Changes to a minibinder against a sigma-70 family protein

The target was an RNA polymerase sigma factor of the sigma-70 family, from Bacilli.

Target sequence: MEIVEIETEKLVRKAKKGNRKALELLLKENYQQMYKTALIYVKNEQDALDVVQETAYKVTMKLDTLKENQYFKTWLIKILIRCAYDVLDKKKPVEDLNQVSQTKFSSESENPNQQQIEHLTLFEAIEKLPLNYQNVVILFYFQDFSIKEIATIVMYPEGTVKYNLHEARKTLKKLLGGAE

Starting binder sequence: MDEKFKKFKKKMDKKFDKIPPEDRKKEYLKMFKNFILNLDDDDDDDDEETRLIFKYLLIQGLEEEKEEEKKKKKK

Computed backbone of the complex, before any changes:
């Protein structure tokens, strides 16, 4: 067990008892992770700040609902992701069409030519994945969560998380490896 | 965990710092494409190095998006 994880559990315990300094330290220690994760989802610095602010507020209001202090990090990220979706929904009324457009053809010119593919960063390539694949890739590789932790966050069975991760890798390969 | 990634990132940053700035994006794209094409689709237990490389590439892509946003604001 790492010293950082033990310290987080202590801070959560103190914050639940009303210790404001412990709560502030919890939020400060997690600020960069919250911001970077939010930025990956909303892809806009201003929106990412809004997500972090809303997440911090909800953590403050909901901390007593966390049943086991050791799960603070997965609980925090679950709240963060929901806040990110709320921001996306407010800015893109067409987002329902994008979710439908996992079946949405993307057919016209959403299929980038080979030259565009050769210039994609990994960040841009992940943006082209269906949202459920984006979630598992970000949580697994960027947040370094286990399959079990991811299953808790996204509320899917572990088998579904593994399948989504497999399909995400396959889709990334297809996206980037068209010429061999 | 974070400590292993910080050490890995420092090593990778030194490698890229040796590359002329105008060539760094090309080298990133080469590393990214080669890495993705060699990923094992069927292995749920990526080794530690694979996860470190993936995380590095994601962060570098995020930093590239920030750089392009800064260029837009300057104009």
């Amino acid at each position: 067990m790492e010293i950082v994880e033990i310290e987080t559990e202590k801070l959560v315990r103190k914050a639940k008892k009303g210790n404001r300094k412990a709560l502030e330290l919890l939020l400060k220690e997690n600020y960069q992770q919250m911001y970077k994760t939010a930025l990956i989802y909303v892809k806009n610095e201003q929106d990412a700040l809004d997500v972090v602010q809303e997440t911090a507020y909800k953590v403050t209001m909901k901390l007593d609902t966390l049943k086991e202090n050791q799960y603070f990090k997965t609980w925090l990220i679950k709240i963060l992701i929901r806040c990110a979706y709320d921001v996306l929904d407010k800015k893109k009324p067409v987002e329902d069409l994008n979710q439908v457009s996992q079946t949405k053809f993307s057919s016209e010119s959403e299929n980038p030519n080979q030259q565009q593919i050769e210039h994609l960063t990994l960040f841009e390539a992940i943006e082209k994945l269906p949202l459920n694949y984006q979630n598992v890739v970000i949580l697994f590789y960027f947040q370094d969560f286990s399959i079990k932790e991811i299953a808790t966050i996204v509320m899917y069975p572990e088998g579904t998380v593994k399948y989504n991760l497999h399909e995400a890798r396959k889709t990334l390969k297809k996206l980037l490896g068209g010429a061999e | 965990m974070d400590e292993k990634f910080k050490k890995f990132k420092k090593k990778m940053d030194k490698k890229f710092d040796k590359i002329p700035p105008e060539d760094r994006k090309k080298e990133y794209l080469k590393m990214f494409k080669n890495f993705i094409l060699n990923l094992d689709d069927d292995d749920d237990d990526d080794d530690e190095e694979t996860r470190l490389i993936f995380k590095y590439l994601l962060i570098q892509g995020l930093e590239e998006e920030k750089e392009e946003e800064k260029k837009k604001k300057k104009k």

Nothing was measured experimentally; all structures and binding effects were computational predictions.

Design 1, K33R+Y56W, ranked better than the start and became the running best. In binder helix 2, K33 had only grazed target E118 and L176, whereas arginine hydrogen-bonded to the L176 backbone. Its longer reach and additional hydrogen-bond donors may have suited that site. Binder position 56, in helix 3, had no stable target contact with either residue, though an indirect contribution from tryptophan could not be excluded.

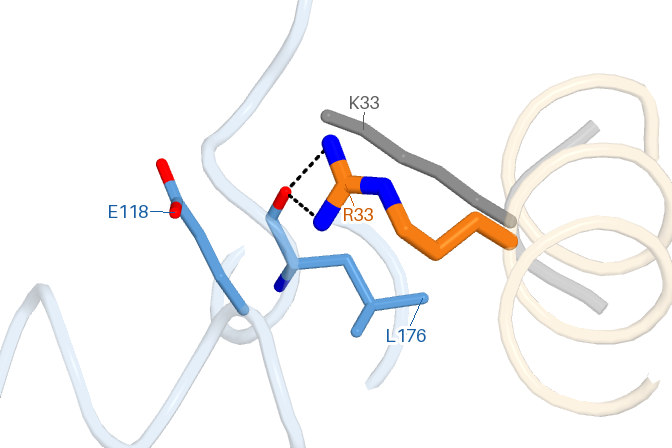
Binder change K33R near target E118 and L176, with the old side chain in gray, the new one in orange and target residues in blue. These views use one predicted model apiece and draw its polar contacts as dashes; the text goes by what most predictions agree on, which may be fewer bonds.

Design 2, D47N+K66E, ranked level with the running best and was not kept. Binder loop position 47 stayed off the target. In helix 3, the charge reversal traded a salt bridge to target E45 for a faint contact with target K36. Binder Y28 also lost its contacts with target T121 and L122, so neither these nor the salt bridge appeared essential.

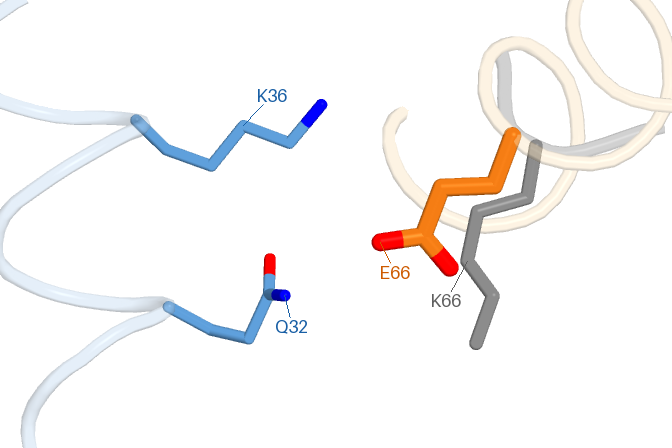
Binder change K66E near target Q32 and K36, with the old binder overlaid on the new pose.

Design 3, D2Y+R33Y+L39F+L57Y, was predicted to be severely damaging and was dropped. Beforehand, binder D2 had sat near the like-charged target D144, R33 had bonded to target L176, L39 had touched target R169 and K173, and L57 had rested against target L122. The new binder could not be placed reliably, leaving no contacts to show which of the aromatic replacements was responsible.

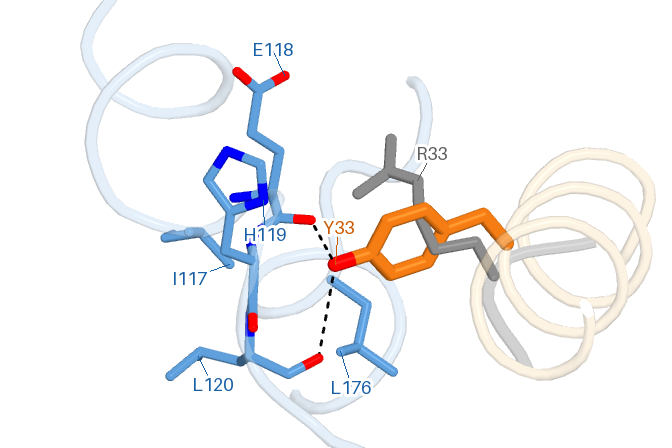
Binder change R33Y with target I117, E118, H119, L120 and L176.

Design 4, Y28R+R33K+L37K+R51K, ranked worse and was set aside. Along binder helix 2, R28 lost tyrosine's contacts with target T121 and L122, K33 lacked the hydrogen bond to target L176, and K37 gave up leucine's nonpolar contact with that residue. In helix 3, K51 stayed against target F140 and Y141 and formed a salt bridge with target D144, but no longer bonded to the F140 backbone. Binder D46 also let go of target Y141 and R169. The new charge pair apparently did not offset these losses.

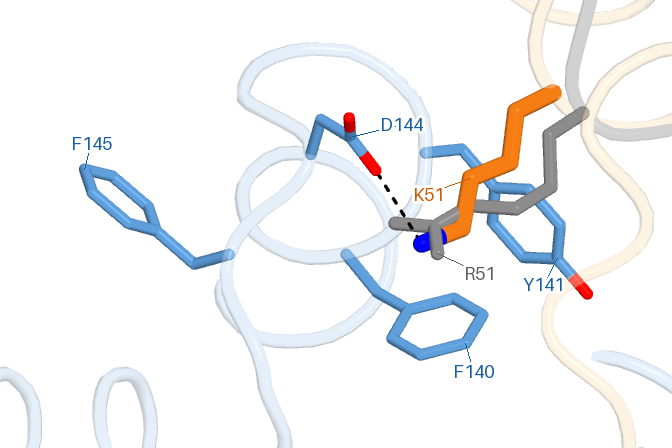
Binder change R51K among target F140, Y141, D144 and F145.

Design 5, M1N+I36Y, ranked far worse and was discarded. The binder's first residue lost its contact with target D144. In helix 2, I36 had nestled against target L172, K173 and L176, while tyrosine touched only the latter two. A bulky, polar-tipped ring may have fitted this largely aliphatic patch poorly, although the two changes were not separated.

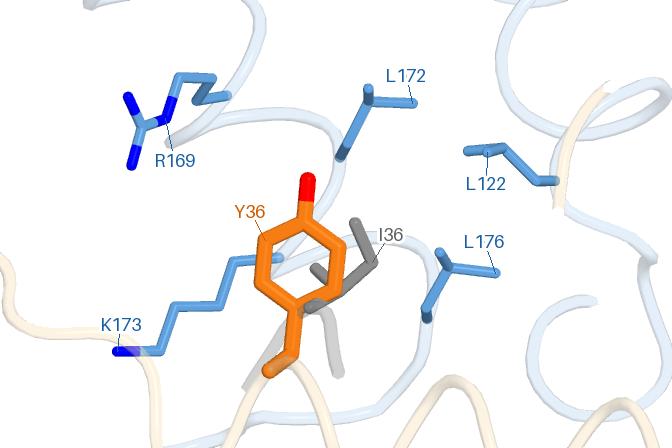
Binder change I36Y with target L122, R169, L172, K173 and L176.

Design 6, D41T+E65K, was predicted to be tolerated, without gain, and the running best stood. In the binder loop, T41 kept the backbone hydrogen bond to target H166 and touched target R169, but lost aspartate's salt bridge to target K173. In helix 3, K65 remained against target F123 and removed a negative charge near target E124. The effects may have cancelled, or both may have been small.

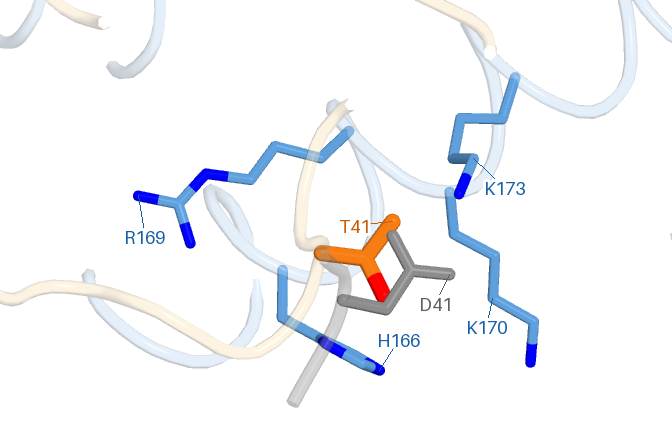
Binder change D41T beside target H166, R169, K170 and K173.

Design 7, D43A+E69L, left the ranking about the same and was not carried forward. Binder loop residue D43 had only brushed target R169, whereas alanine settled against target L165 and R169. In helix 3, L69 lightly touched target K43, where glutamate had made no lasting contact. These small additions seemed to count for little.

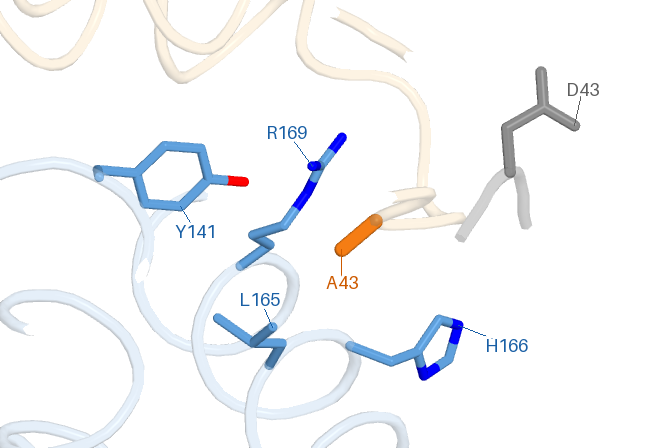
Binder change D43A near target Y141, L165, H166 and R169, with the old binder overlaid on the new pose.

Design 8, D41N+R51Y, was predicted to be strongly damaging and was rejected. Binder N41 kept its backbone bond to target H166 but lost the salt bridge to target K173, a loss tolerated in design 6. Binder Y51 still lay against target F140 and Y141, but hydrogen-bonded to target D144 instead of the F140 backbone. Binder M1, D46 and K55 also lost contacts. Replacing flexible arginine with a rigid ring was the likelier cause, though it was not tested alone.

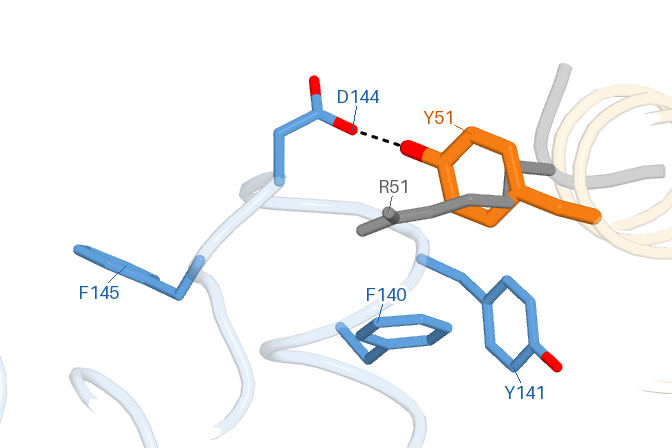
Binder change R51Y among target F140, Y141, D144 and F145.

Design 9, D45E+L62I, was predicted to be advantageous, and both changes joined the running best. Binder loop residue D45 had made no stable contact, but the longer glutamate reached target F140. In helix 3, I62 kept leucine's contacts with target L39 and F123 while losing target I40, and binder F32 gained target A125. Either the added reach or a better hydrophobic fit could have explained the gain.

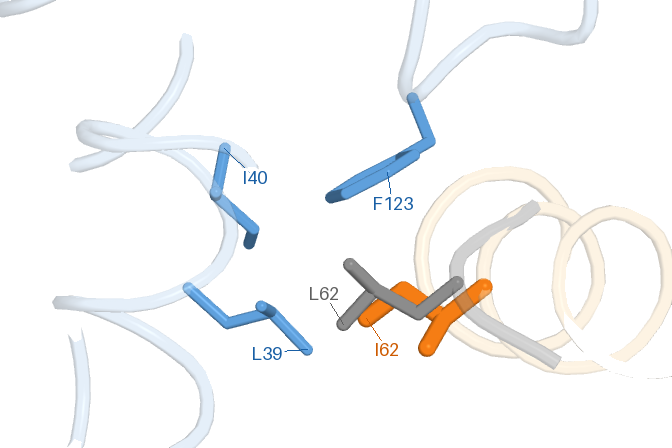
Binder change L62I against target L39, I40 and F123.

Design 10, I53T+G61Q, ranked about even with the new running best and was not adopted. Both positions lay in binder helix 3, where residue 53 stayed clear of the target. Glutamine gave position 61 a side chain to lay against target F123, which glycine had scarcely reached. Meanwhile, binder Y28 lost target T121 and L122, and binder F32 lost target A125, perhaps offsetting the added contact.

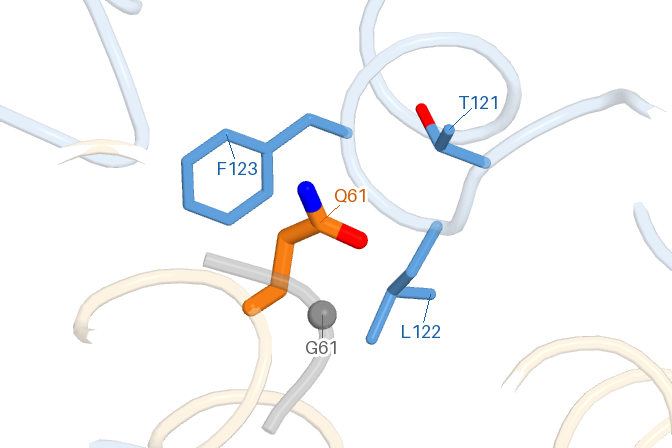
Binder change G61Q beside target T121, L122 and F123.

Design 11, I36F+L37K+R51Q+E65D, ranked far worse and was dropped. It replaced binder I36 and L37, both nonpolar partners of target L176, and binder R51, which had bonded to the backbones of target F140 and F145. Binder position 65, previously near target E124, stayed acidic. No dependable model of the complex emerged, so disruption of both patches was only a plausible explanation.

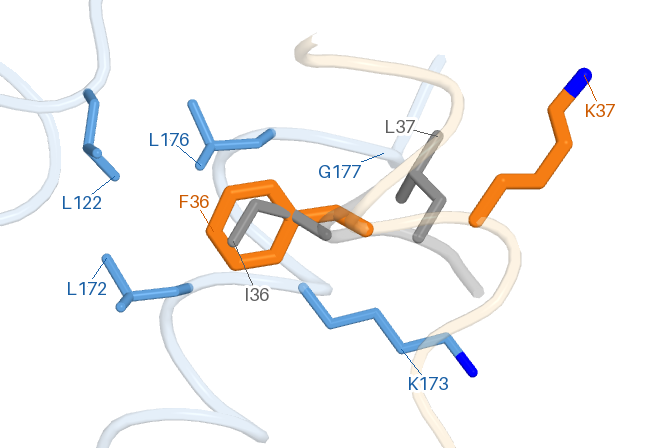
Binder changes I36F+L37K with target L122, L172, K173, L176 and G177.

Design 12, R33M+G61P, was predicted to be highly damaging and was not kept. Binder M33 touched target L176, but its side chain could not donate arginine's hydrogen bond. Binder P61 touched target T121, yet proline lacks a backbone amide hydrogen and may have distorted helix 3. Consistent with that, binder K55 lost its bond to the target F142 backbone and binder L58 lost target I126. Either change could have been costly.

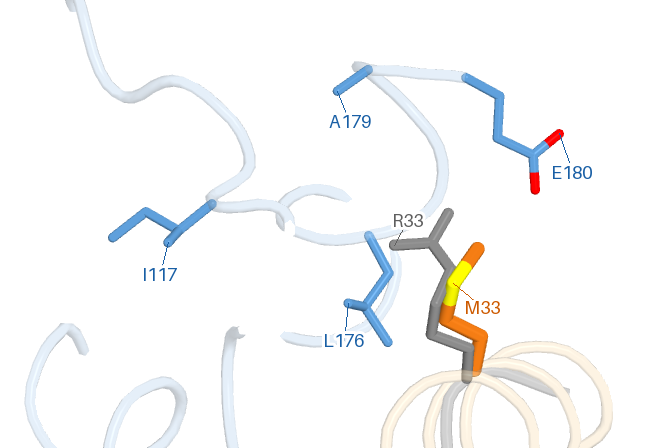
Binder change R33M near target I117, L176, A179 and E180.

Design 13, Y28N+R33F, ranked far worse, leaving the running best in place. Both original helix 2 residues had hydrogen-bonded to the target backbone, Y28 at L122 and R33 at L176. A phenylalanine side chain cannot make such a bond, but the binder's placement was too uncertain for contacts to explain the result.

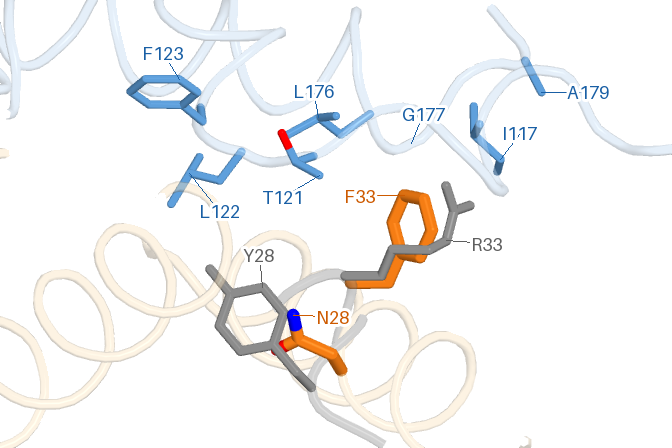
Binder changes Y28N+R33F with target I117, T121, L122, F123 and L176.

Design 14, Y28K+I36V, ranked far worse and was discarded. Binder K28 lost target T121 and L122, while the smaller V36 retained target L172, K173 and L176. Binder R51 and K55 also lost their bonds to the backbones of target F140 and F142. Since the Y28 contacts had vanished harmlessly in designs 2 and 10, their loss alone was a poor explanation. A looser fit by valine, or a role for tyrosine in the binder's fold, remained possible.

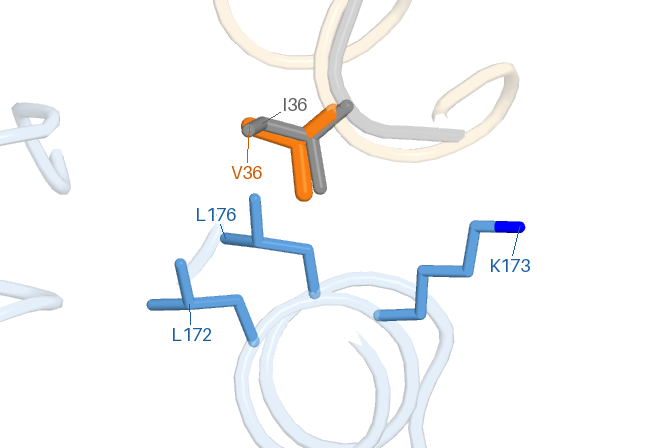
Binder change I36V against target L172, K173 and L176.

Design 15, I36F+R51V, was predicted to be severely damaging and was set aside. Binder F36 kept isoleucine's partners and added target L122. The short, nonpolar V51 held only target Y141, losing contact with target F140 and the bonds to the F140 and F145 backbones. That was the clearest loss, although the ring at binder position 36 may also have crowded its site.

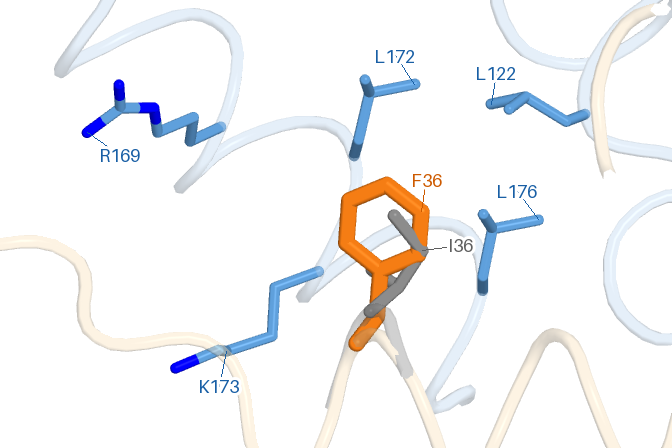
Binder change I36F with target L122, R169, L172, K173 and L176.

Design 16, D41P+I53T+I59Y+G61Q, ranked better and became the running best. Binder P41 gave up the salt bridge to target K173 but lay against target K170 and K173, with backbone bonds to target R169 as well as H166. Proline may have steadied the loop, where binder D42 now also bonded to H166. In helix 3, Y59 kept isoleucine's contact with target F142 and added target K36. Binder Q61 touched target F123 and bonded to the target L122 backbone, which binder Y28 released, while T53 stayed off the target. Because I53T+G61Q had been neutral alone, the gain probably required D41P, I59Y or both.

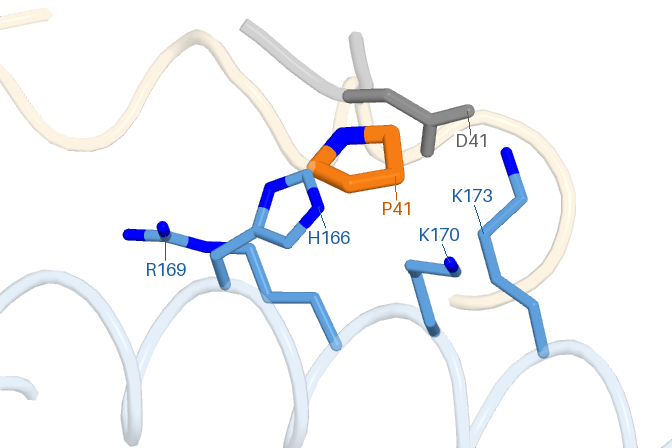
Binder change D41P beside target H166, R169, K170 and K173.

Design 16 was the best overall and ranked far better than the start, carrying K33R+D41P+D45E+I53T+Y56W+I59Y+G61Q+L62I.

Final binder sequence: MDEKFKKFKKKMDKKFDKIPPEDRKKEYLKMFRNFILNLDPDDDEDDEETRLTFKWLLYQQIEEEKEEEKKKKKK

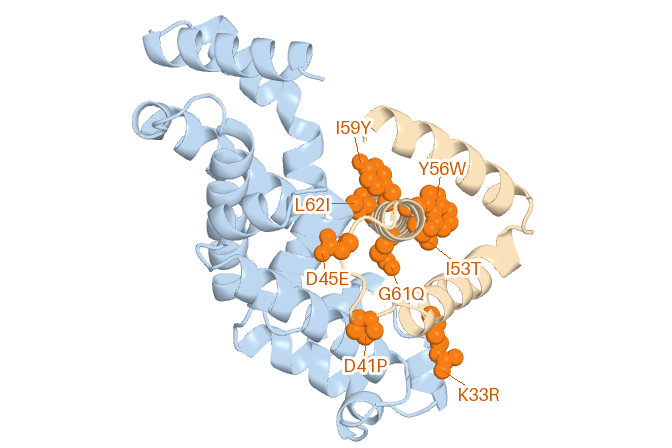
The whole final complex, with the target in pale blue, the binder in pale orange and side chains that differ from the start as orange spheres.

The predictions favored a binder with hydrophobic faces on two helices. In the confidently modelled final complex, binder F32, I36 and L37 covered target L122, L172 and L176, while binder F54, L58, Y59 and I62 covered target I40, L122, F123, V137, Y141 and F142. Binder F32, F54 and L58 were never varied, so their importance was inferred from contacts alone.

Around that core, the predictions favored arginine at binder positions 33 and 51, each bonding to the target backbone, with isoleucine at 36 and tyrosine at 28. Every design that replaced one of these ranked worse, though always alongside other changes. Proline at loop position 41, with backbone bonds to target H166 and R169, was part of a favored combination, whereas charge changes at binder positions 43, 47, 65, 66 and 69 made little difference. The choices to avoid, on these predictions, were aromatic or smaller residues at 36, replacement of Y28 or either arginine, and probably lysine at 37 or proline within helix 3.